Refining a minibinder against a Streptomyces XRE family regulator

The target is an XRE family transcriptional regulator from Streptomyces: MAAPAFTPDGGSEAPTSPLGALSQLVQDHLDTGISLRRLGERATDPETGESISWQYFQKLVKNPPASPPDPAQMRALAAALGKPYRRIQEAAAKQWLQFEASELAGYDEDVRIIVAHLAGKTASDKRRWRRMIEAEEQAIREVDE

The starting binder is: SSIKEALLSLLKRYIEKVKNPFFRRILERMYRVVEKAESEEEVEKAIDYVMNQANFVKTFVEAAA

Predicted starting complex, target first:
């Protein structure tokens, strides 16, 4: 038994390293006294019914995932934190894209085209996504000849 | 060829064509993550990364509200 970090209190001020912007929003909410469990109970995307666990909130403040939240997760975060979706989206942009969301505003048509080719409907549809990527690469190769 | 090779080839072409320097940097990061993946599990995680990054950027370029 070597896990003295089992204290479920939450809400204590973490070590003073800079948190990413979304992680900071979560920590600020925890600092009001709400528990991780309560956040998890509120974290349901109203559009899809999908939810995120309290462990996701813990990871955000302790050891953030390498990938940003997807839209369902961002809507669930918005519900849990009582923030507009746009606020969550902007915080995630600062944290995982390392720039202000406005830097993509007024952007090029090529960004929309490329993103449409690389985006999936959901993370769970990876088999279809893989086939689409292979087909797209092949099509581009044939045209470039 | 494998999905890893197809994805690397596609990303390289996108990096060469894209005009937006911020998005090019995102694509280059995707390329490095995929390039470093060697095991099937690492490739699966790299695919998740690329897909999640693209989905995330998409939310900005489509959300004009």
């Amino acid at each position: 038994m070597a896990a003295p970090a089992f204290t479920p209190d939450g809400g204590s001020e973490a070590p003073t390293s800079p948190l990413g912007a979304l992680s900071q929003l979560v920590q600020d909410h925890l600092d009001t006294g709400i528990s991780l469990r309560r956040l998890g109970e509120r974290a349901t995307d109203p559009e899809t019914g999908e939810s995120i666990s309290w462990q996701y909130f813990q990871k955000l403040v302790k050891n953030p995932p390498a990938s940003p939240p997807d839209p369902a997760q961002m809507r669930a975060l918005a519900a849990a934190l009582g923030k507009p979706y746009r606020r969550i989206q902007e915080a995630a942009a600062k944290q995982w894209l390392q720039f202000e969301a406005s830097e993509l505003a007024g952007y090029d048509e090529d960004v929309r085209i490329i993103v449409a080719h690389l985006a999936g409907k959901t993370a769970s549809d990876k088999r279809r996504w893989r086939r689409m990527i292979e087909a797209e690469e092949q099509a581009i190769r044939e045209v470039d000849e | 060829s494998s999905i890893k090779e197809a994805l690397l080839s596609l990303l390289k072409r996108y990096i060469e064509k894209v005009k937006n320097p911020f998005f090019r940097r995102i694509l280059e990061r995707m390329y490095r993550v995929v390039e470093k993946a060697e095991s099937e599990e690492e490739v699966e995680k790299a695919i998740d990364y690329v897909m999640n990054q693209a989905n995330f950027v998409k939310t900005f370029v489509e959300a004009a509200a």

All structures here are modeled, and the effects on binding are estimates that no experiment has tested.

The binder's Asn52, in its third helix, only grazes target Ser67 and Pro68. In what direction, if any, would serine in its place move binding?

Prediction: No direction; it stays about level. Serine hydrogen-bonds to Ser67, while binder Thr59 loses a backbone hydrogen bond to target Gln89, perhaps an even trade. The starting design remains the parent, the best so far on which each step builds.

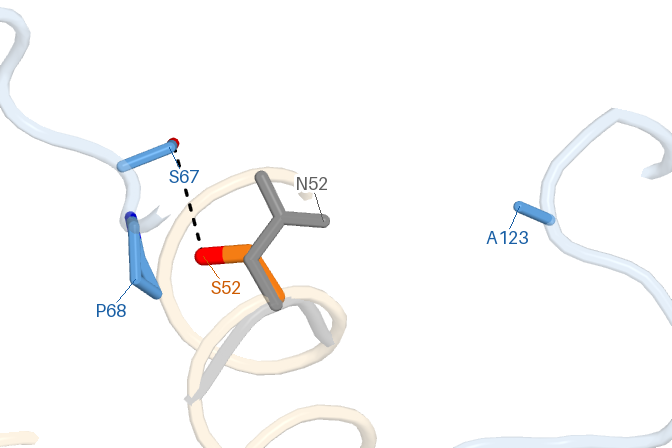
Serine in place of Asn52 near target Ser67 and Pro68, with the old side chain gray, the new one orange and target residues blue. In every panel, a dashed line is a polar contact in that particular model; the discussion ignores those that don't recur across predictions.

Binder Arg29 and Asn55 hydrogen-bond to the backbones of target Trp96 and Gly120, respectively, and Phe60 lies against target Gln89, Ala93, Ala101 and Leu104. How do glutamine at 29, histidine at 55 and tyrosine at 60 affect affinity?

Prediction: Affinity decreases. Tyrosine bonds to the Ala101 backbone but leaves Ala93, and the bonds to Trp96 and Gly120 disappear. Those losses may outweigh the gain, and the parent stays.

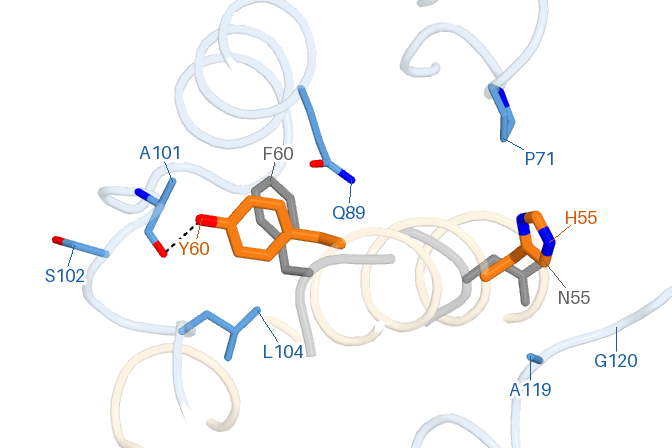
Tyr60 and His55 with target Gln89, Ala101, Leu104, Ala119 and Gly120.

Binder Ala54 nestles against target Leu118 and Ala119, and Asn55 meets Ala119 and Gly120. Would you regret ordering glycine in place of Ala54 with arginine in place of Asn55?

Prediction: Probably; binding gets worse. Glycine hardly reaches the target, and arginine keeps Ala119 without the Gly120 bond. Glycine may also loosen the helix. Neither is kept.

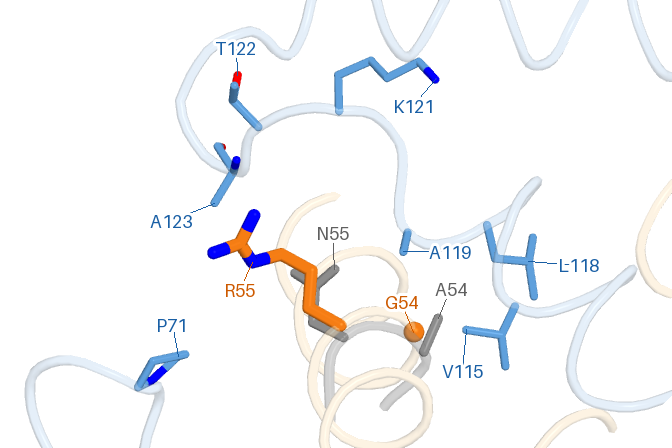
Arg55 and Gly54 with target Val115, Leu118 and Ala119.

Binder Leu11 brushes target Leu118, Tyr14 touches Ile114 and Leu118 and hydrogen-bonds to His117, and Phe23 covers Val111, Ile114 and Val115. Are glutamate at 11, phenylalanine at 14 and proline at 23 a help, a hindrance or neither?

Prediction: A major hindrance, so the parent stands. No reliable bound arrangement emerges, leaving no contacts to inspect. A charge beside a hydrophobic patch, a missing hydroxyl and a helix-disrupting proline are all plausible causes.

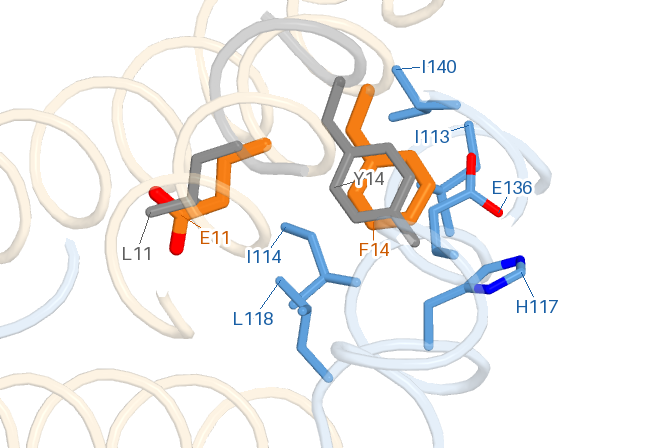
Phe14 and Glu11 with target Ile114, His117 and Leu118.

Binder Leu10 rests on target Ile133, Glu136 and Glu137, the backbone of Lys19 bonds to target Asp110, and Phe60 sits by Ala93 and Leu104. Is a variant with phenylalanine at 10, tyrosine at 19 and threonine at 60 affinity-enhancing, affinity-reducing or neutral?

Prediction: Affinity-reducing, and it is dropped. Phe10 reaches target His117 and Leu118, but the Asp110 bond and binder Tyr14's bond to His117 vanish. Threonine retains only Ala101 and is probably too small and polar for that site.

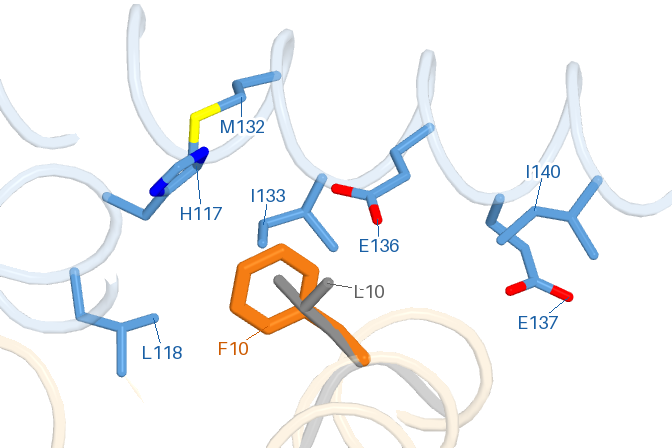
Phe10 with target His117, Leu118, Ile133 and Glu136.

Binder Phe22 leans on target Glu103, while Val61 contacts target Tyr107 and Arg112. How does binding shift, if at all, with alanine in place of both?

Prediction: It hardly shifts, and the parent stays. Ala22 largely lets go and Ala61 keeps Tyr107, while binder Arg25 gains a salt bridge to Glu103. The larger side chains seem dispensable, or their loss is offset.

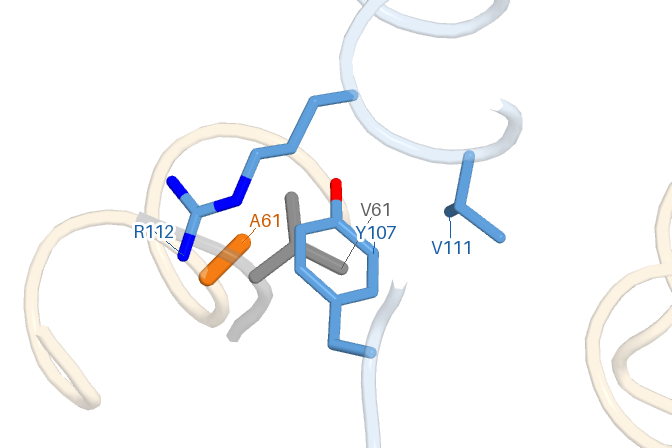
Ala61 with target Tyr107, Val111 and Arg112.

Alongside Phe22's contact with target Glu103, binder Tyr49 touches target Ser67, and Gln53 skims Pro68, Trp96 and Leu97. Which way would lysine at 22, phenylalanine at 49 and methionine at 53 move binding?

Prediction: Upward, making this the new parent. Lys22 lies along target Phe99, Phe49 makes only slight contact, and Met53 settles against Pro68. Binder Ser2 and Asn20 gain hydrogen bonds to target Glu134 and Asp108. Methionine plausibly suits the nonpolar proline ring, though no substitution can be credited alone.

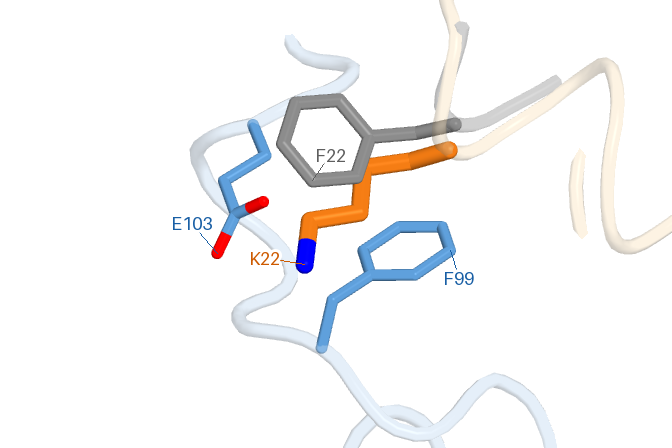
Lys22 with target Phe99 and Glu103.

Binder Asn52 now hydrogen-bonds to target Ser67, next to Met53 on Pro68. What happens to affinity with aspartate in place of Asn52 and lysine in place of Met53?

Prediction: Affinity decreases sharply. Aspartate makes no lasting contact, and lysine exchanges Pro68 for a bond to the target's Trp96 backbone. Charges may be costly to bury against this uncharged surface. Both are discarded.

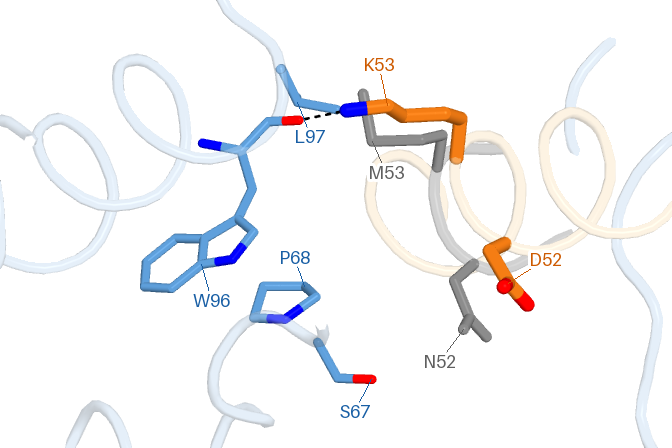
Lys53 and Asp52 with target Ser67, Pro68, Trp96 and Leu97.

Binder Leu7 touches target Trp129, Tyr14 bonds to His117, and Phe56 sits among Pro68, Met74, Ala92, Ala93 and Leu97. Would you regret isoleucine at 7, valine at 14 and leucine at 56?

Prediction: Probably; binding weakens, so the parent holds. Leu56 keeps the same neighbors, but Ile7 draws back from Trp129, and Val14 touches His117 while losing Ile114 and Leu118. Valine's short reach and inability to form the bond may explain part of the decline.

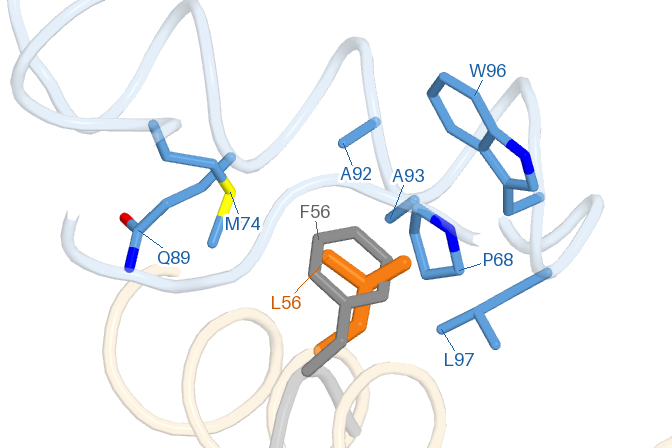
Leu56 with target Pro68, Met74, Ala92, Ala93 and Leu97.

Binder Glu44 forms salt bridges with target Lys126 and Arg130. What is your verdict on asparagine in its place: help, hindrance or neither?

Prediction: Neither, really. Asn44 hydrogen-bonds to Arg130 and, through its backbone, to Lys126. Neutral polar contacts apparently serve about as well as charge here. The parent keeps glutamate.

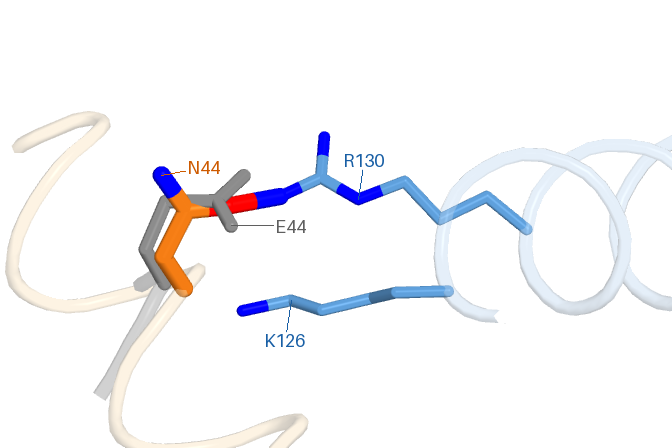
Asn44 with target Lys126 and Arg130.

Binder Tyr14 spans target Ile114, His117 and Leu118, while Met51 meets target Gly120, Lys126 and Trp129. How would you classify methionine in place of Tyr14 with leucine in place of Met51?

Prediction: Affinity-reducing, and not retained. Met14 keeps those neighbors and adds Ile113, while Leu51 trades Gly120 for Leu118 and Lys121. The His117 hydrogen bond is gone, however, and extra nonpolar contact may not replace it.

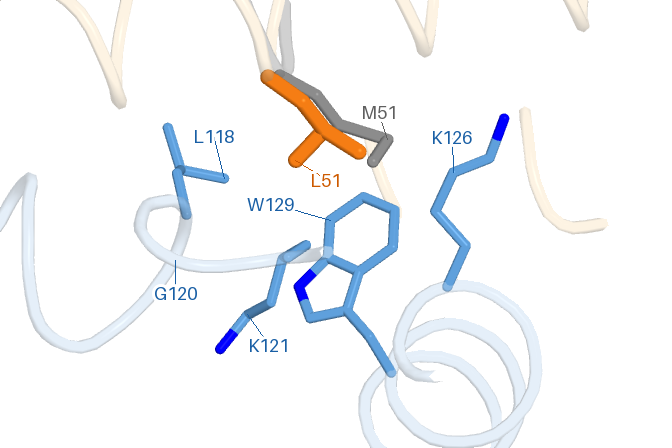
Leu51 with target Leu118, Lys121, Lys126 and Trp129.

Binder Ile3 lies across target Arg130, Ile133 and Glu134, and Ala54 faces Leu118 and Ala119. How does binding shift with aspartate in place of Ile3 and tryptophan in place of Ala54?

Prediction: It shifts far downward, and the parent stays. Asp3 only grazes Ile133, Trp54 keeps just Leu118, and the binder's first helix loses hydrogen bonds to target Glu134 and Glu137. Aspartate may be repelled by Glu134, and tryptophan may crowd a close fit.

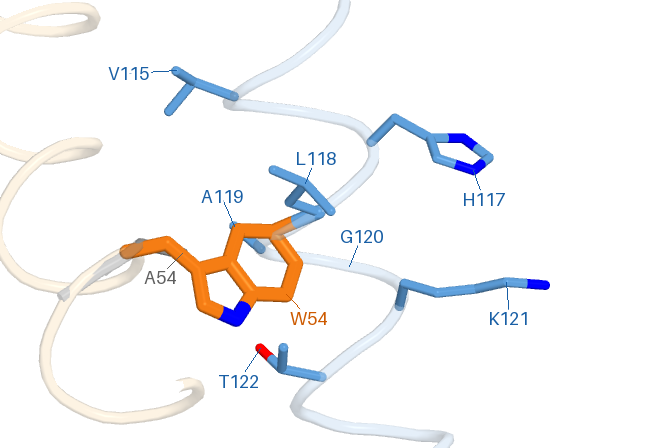
Trp54 with target Val115, Leu118 and Ala119.

Binder Arg13 forms a salt bridge with target Glu137 and touches Ile140, while Asn55 contacts Ala119 and bonds to Gly120. Where would tyrosine in place of Arg13 and valine in place of Asn55 move binding?

Prediction: Downward. Tyr13 keeps Ile140 without the salt bridge, Val55 touches target Ala123 instead, and binder Tyr14 loses its His117 bond. The missing polar pairings are the likely cost, and the variant is set aside.

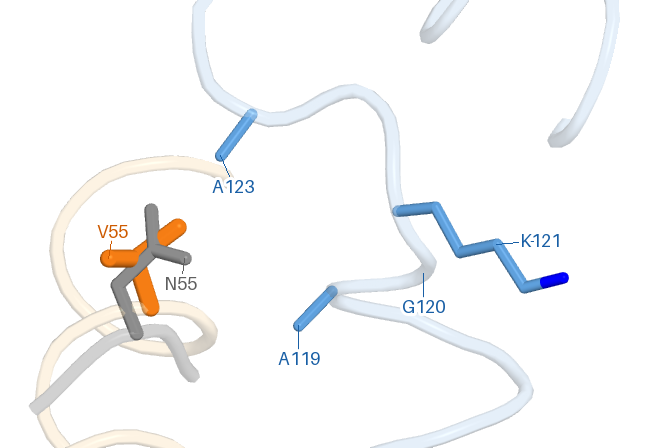
Val55 with target Ala119, Gly120 and Ala123.

Binder Ala54 adjoins target Leu118 and Ala119, Val57 contacts Leu97, Leu104 and Val115, and Val61 touches Arg112. What do phenylalanine at 54, tyrosine at 57 and threonine at 61 do to affinity?

Prediction: Affinity decreases greatly, so the parent remains. Phe54 adds target Ile114 and Val115, and Tyr57 adds Val111, but Thr61 leaves Arg112 and binder Tyr14 loses its His117 bond. The rings may wedge the helices out of position.

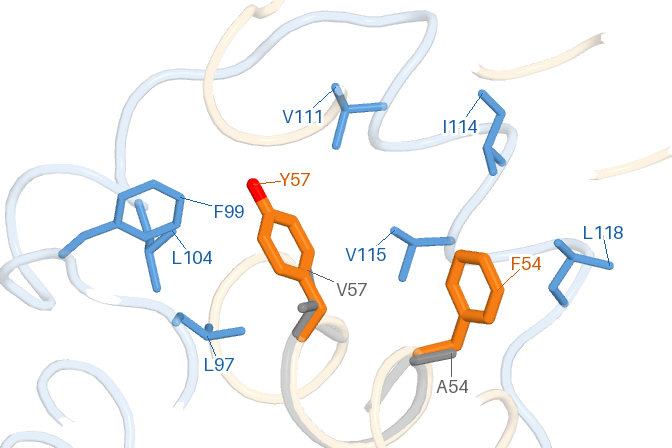
Tyr57 and Phe54 with target Leu97, Leu104, Val111, Ile114, Val115 and Leu118.

Binder Ile26, in the second helix, rests against target Leu97 and Phe99. Would you regret ordering valine in its place?

Prediction: No, it improves binding and becomes the parent. Valine keeps only Phe99, while binder Asn20 gains a hydrogen bond to the target's Glu103 backbone. The smaller side chain may let the region settle closer, though the contacts alone do not establish this.

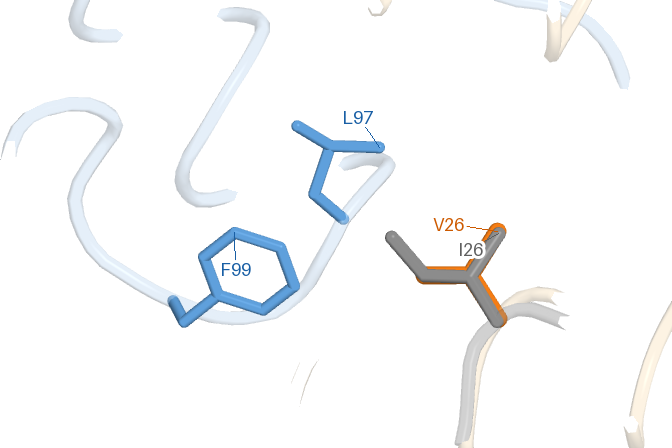
Val26 with target Leu97 and Phe99.

Binder Leu10 touches target Ile133 and Glu136, Leu27 touches Ile114, and Phe56 occupies the site between Pro68 and Leu97. Would phenylalanine at 10, proline at 27 and leucine at 56 help, hinder or do neither?

Prediction: They hinder badly and are dropped. Phe10 reaches target Leu118, Leu56 loses Ala93, and both Pro27 and binder Phe23 part from Ile114. Proline probably distorts the second helix, although the others may contribute.

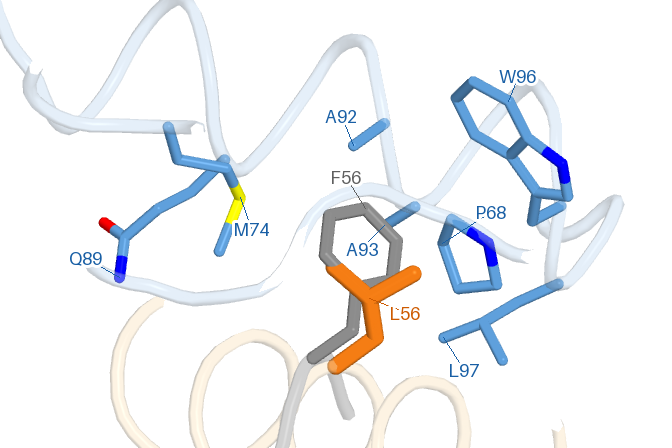
Leu56 with target Pro68, Met74, Ala92, Ala93 and Leu97.

Binder Asn52 hydrogen-bonds to target Ser67, and Phe60 contacts target Gln89, Ala93 and Ala101. Is serine in place of Asn52 with leucine in place of Phe60 enhancing, reducing or neutral?

Prediction: Affinity-enhancing, and both are kept. Ser52 only brushes Ser67 and Pro68, Leu60 trades Ala93 for Leu104, and binder Val26 regains target Leu97. Serine alone was neutral in an earlier parent, which hints that leucine's nonpolar fit matters more, without proving it.

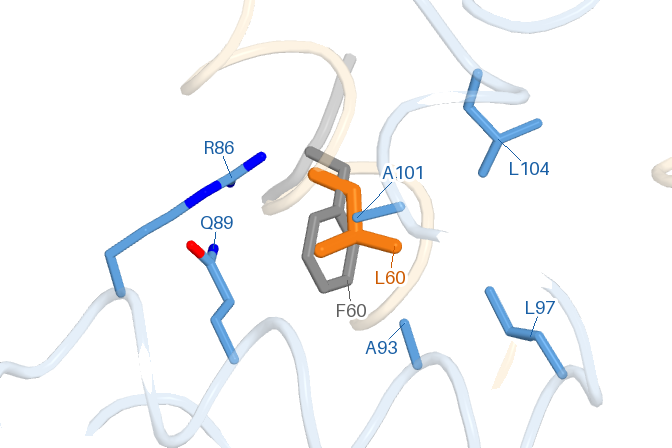
Leu60 with target Gln89, Ala93, Ala101 and Leu104.

The best design carries Lys22, Val26, Phe49, Ser52, Met53 and Leu60, and is predicted to bind far better than the start: SSIKEALLSLLKRYIEKVKNPKFRRVLERMYRVVEKAESEEEVEKAIDFVMSMANFVKTLVEAAA

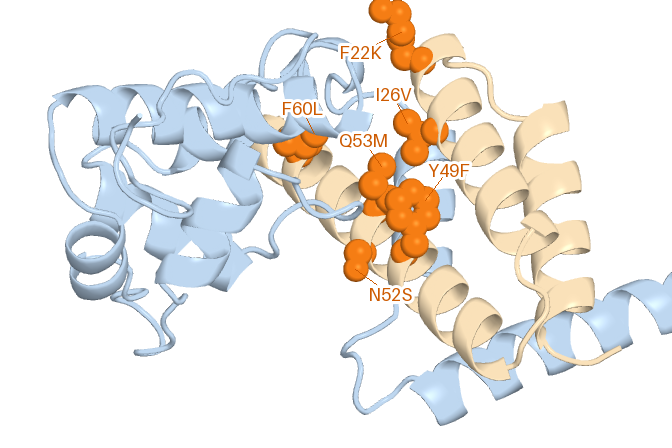
The whole final complex, with the target pale blue, the binder pale orange and side chains that differ from the start as orange spheres.

For this target, the predictions favor a closely fitted hydrophobic interface. Binder Tyr14, Phe23 and Leu27 gather around target Ile114, while Ile3, Leu7, Leu10 and Met51 cover the stretch containing Trp129 and Ile133. Ala54 and Val57 supply compact side chains near target Val115, and Phe56 fills the site by Met74 and Leu97. Moderately sized nonpolar residues appear to suit binder positions 26, 53 and 60.

The favored polar partners are binder Tyr14 for target His117, Arg13 for Glu137, and Asn20 for Glu103 and Asp108, with glutamate or asparagine at 44 facing Lys126 and Arg130. The predictions argue against helical prolines, glycine or large rings at 54, charges at 3, 11, 52 and 53, and replacing Tyr14 or Asn55, though all these warnings come from substitutions made in combination.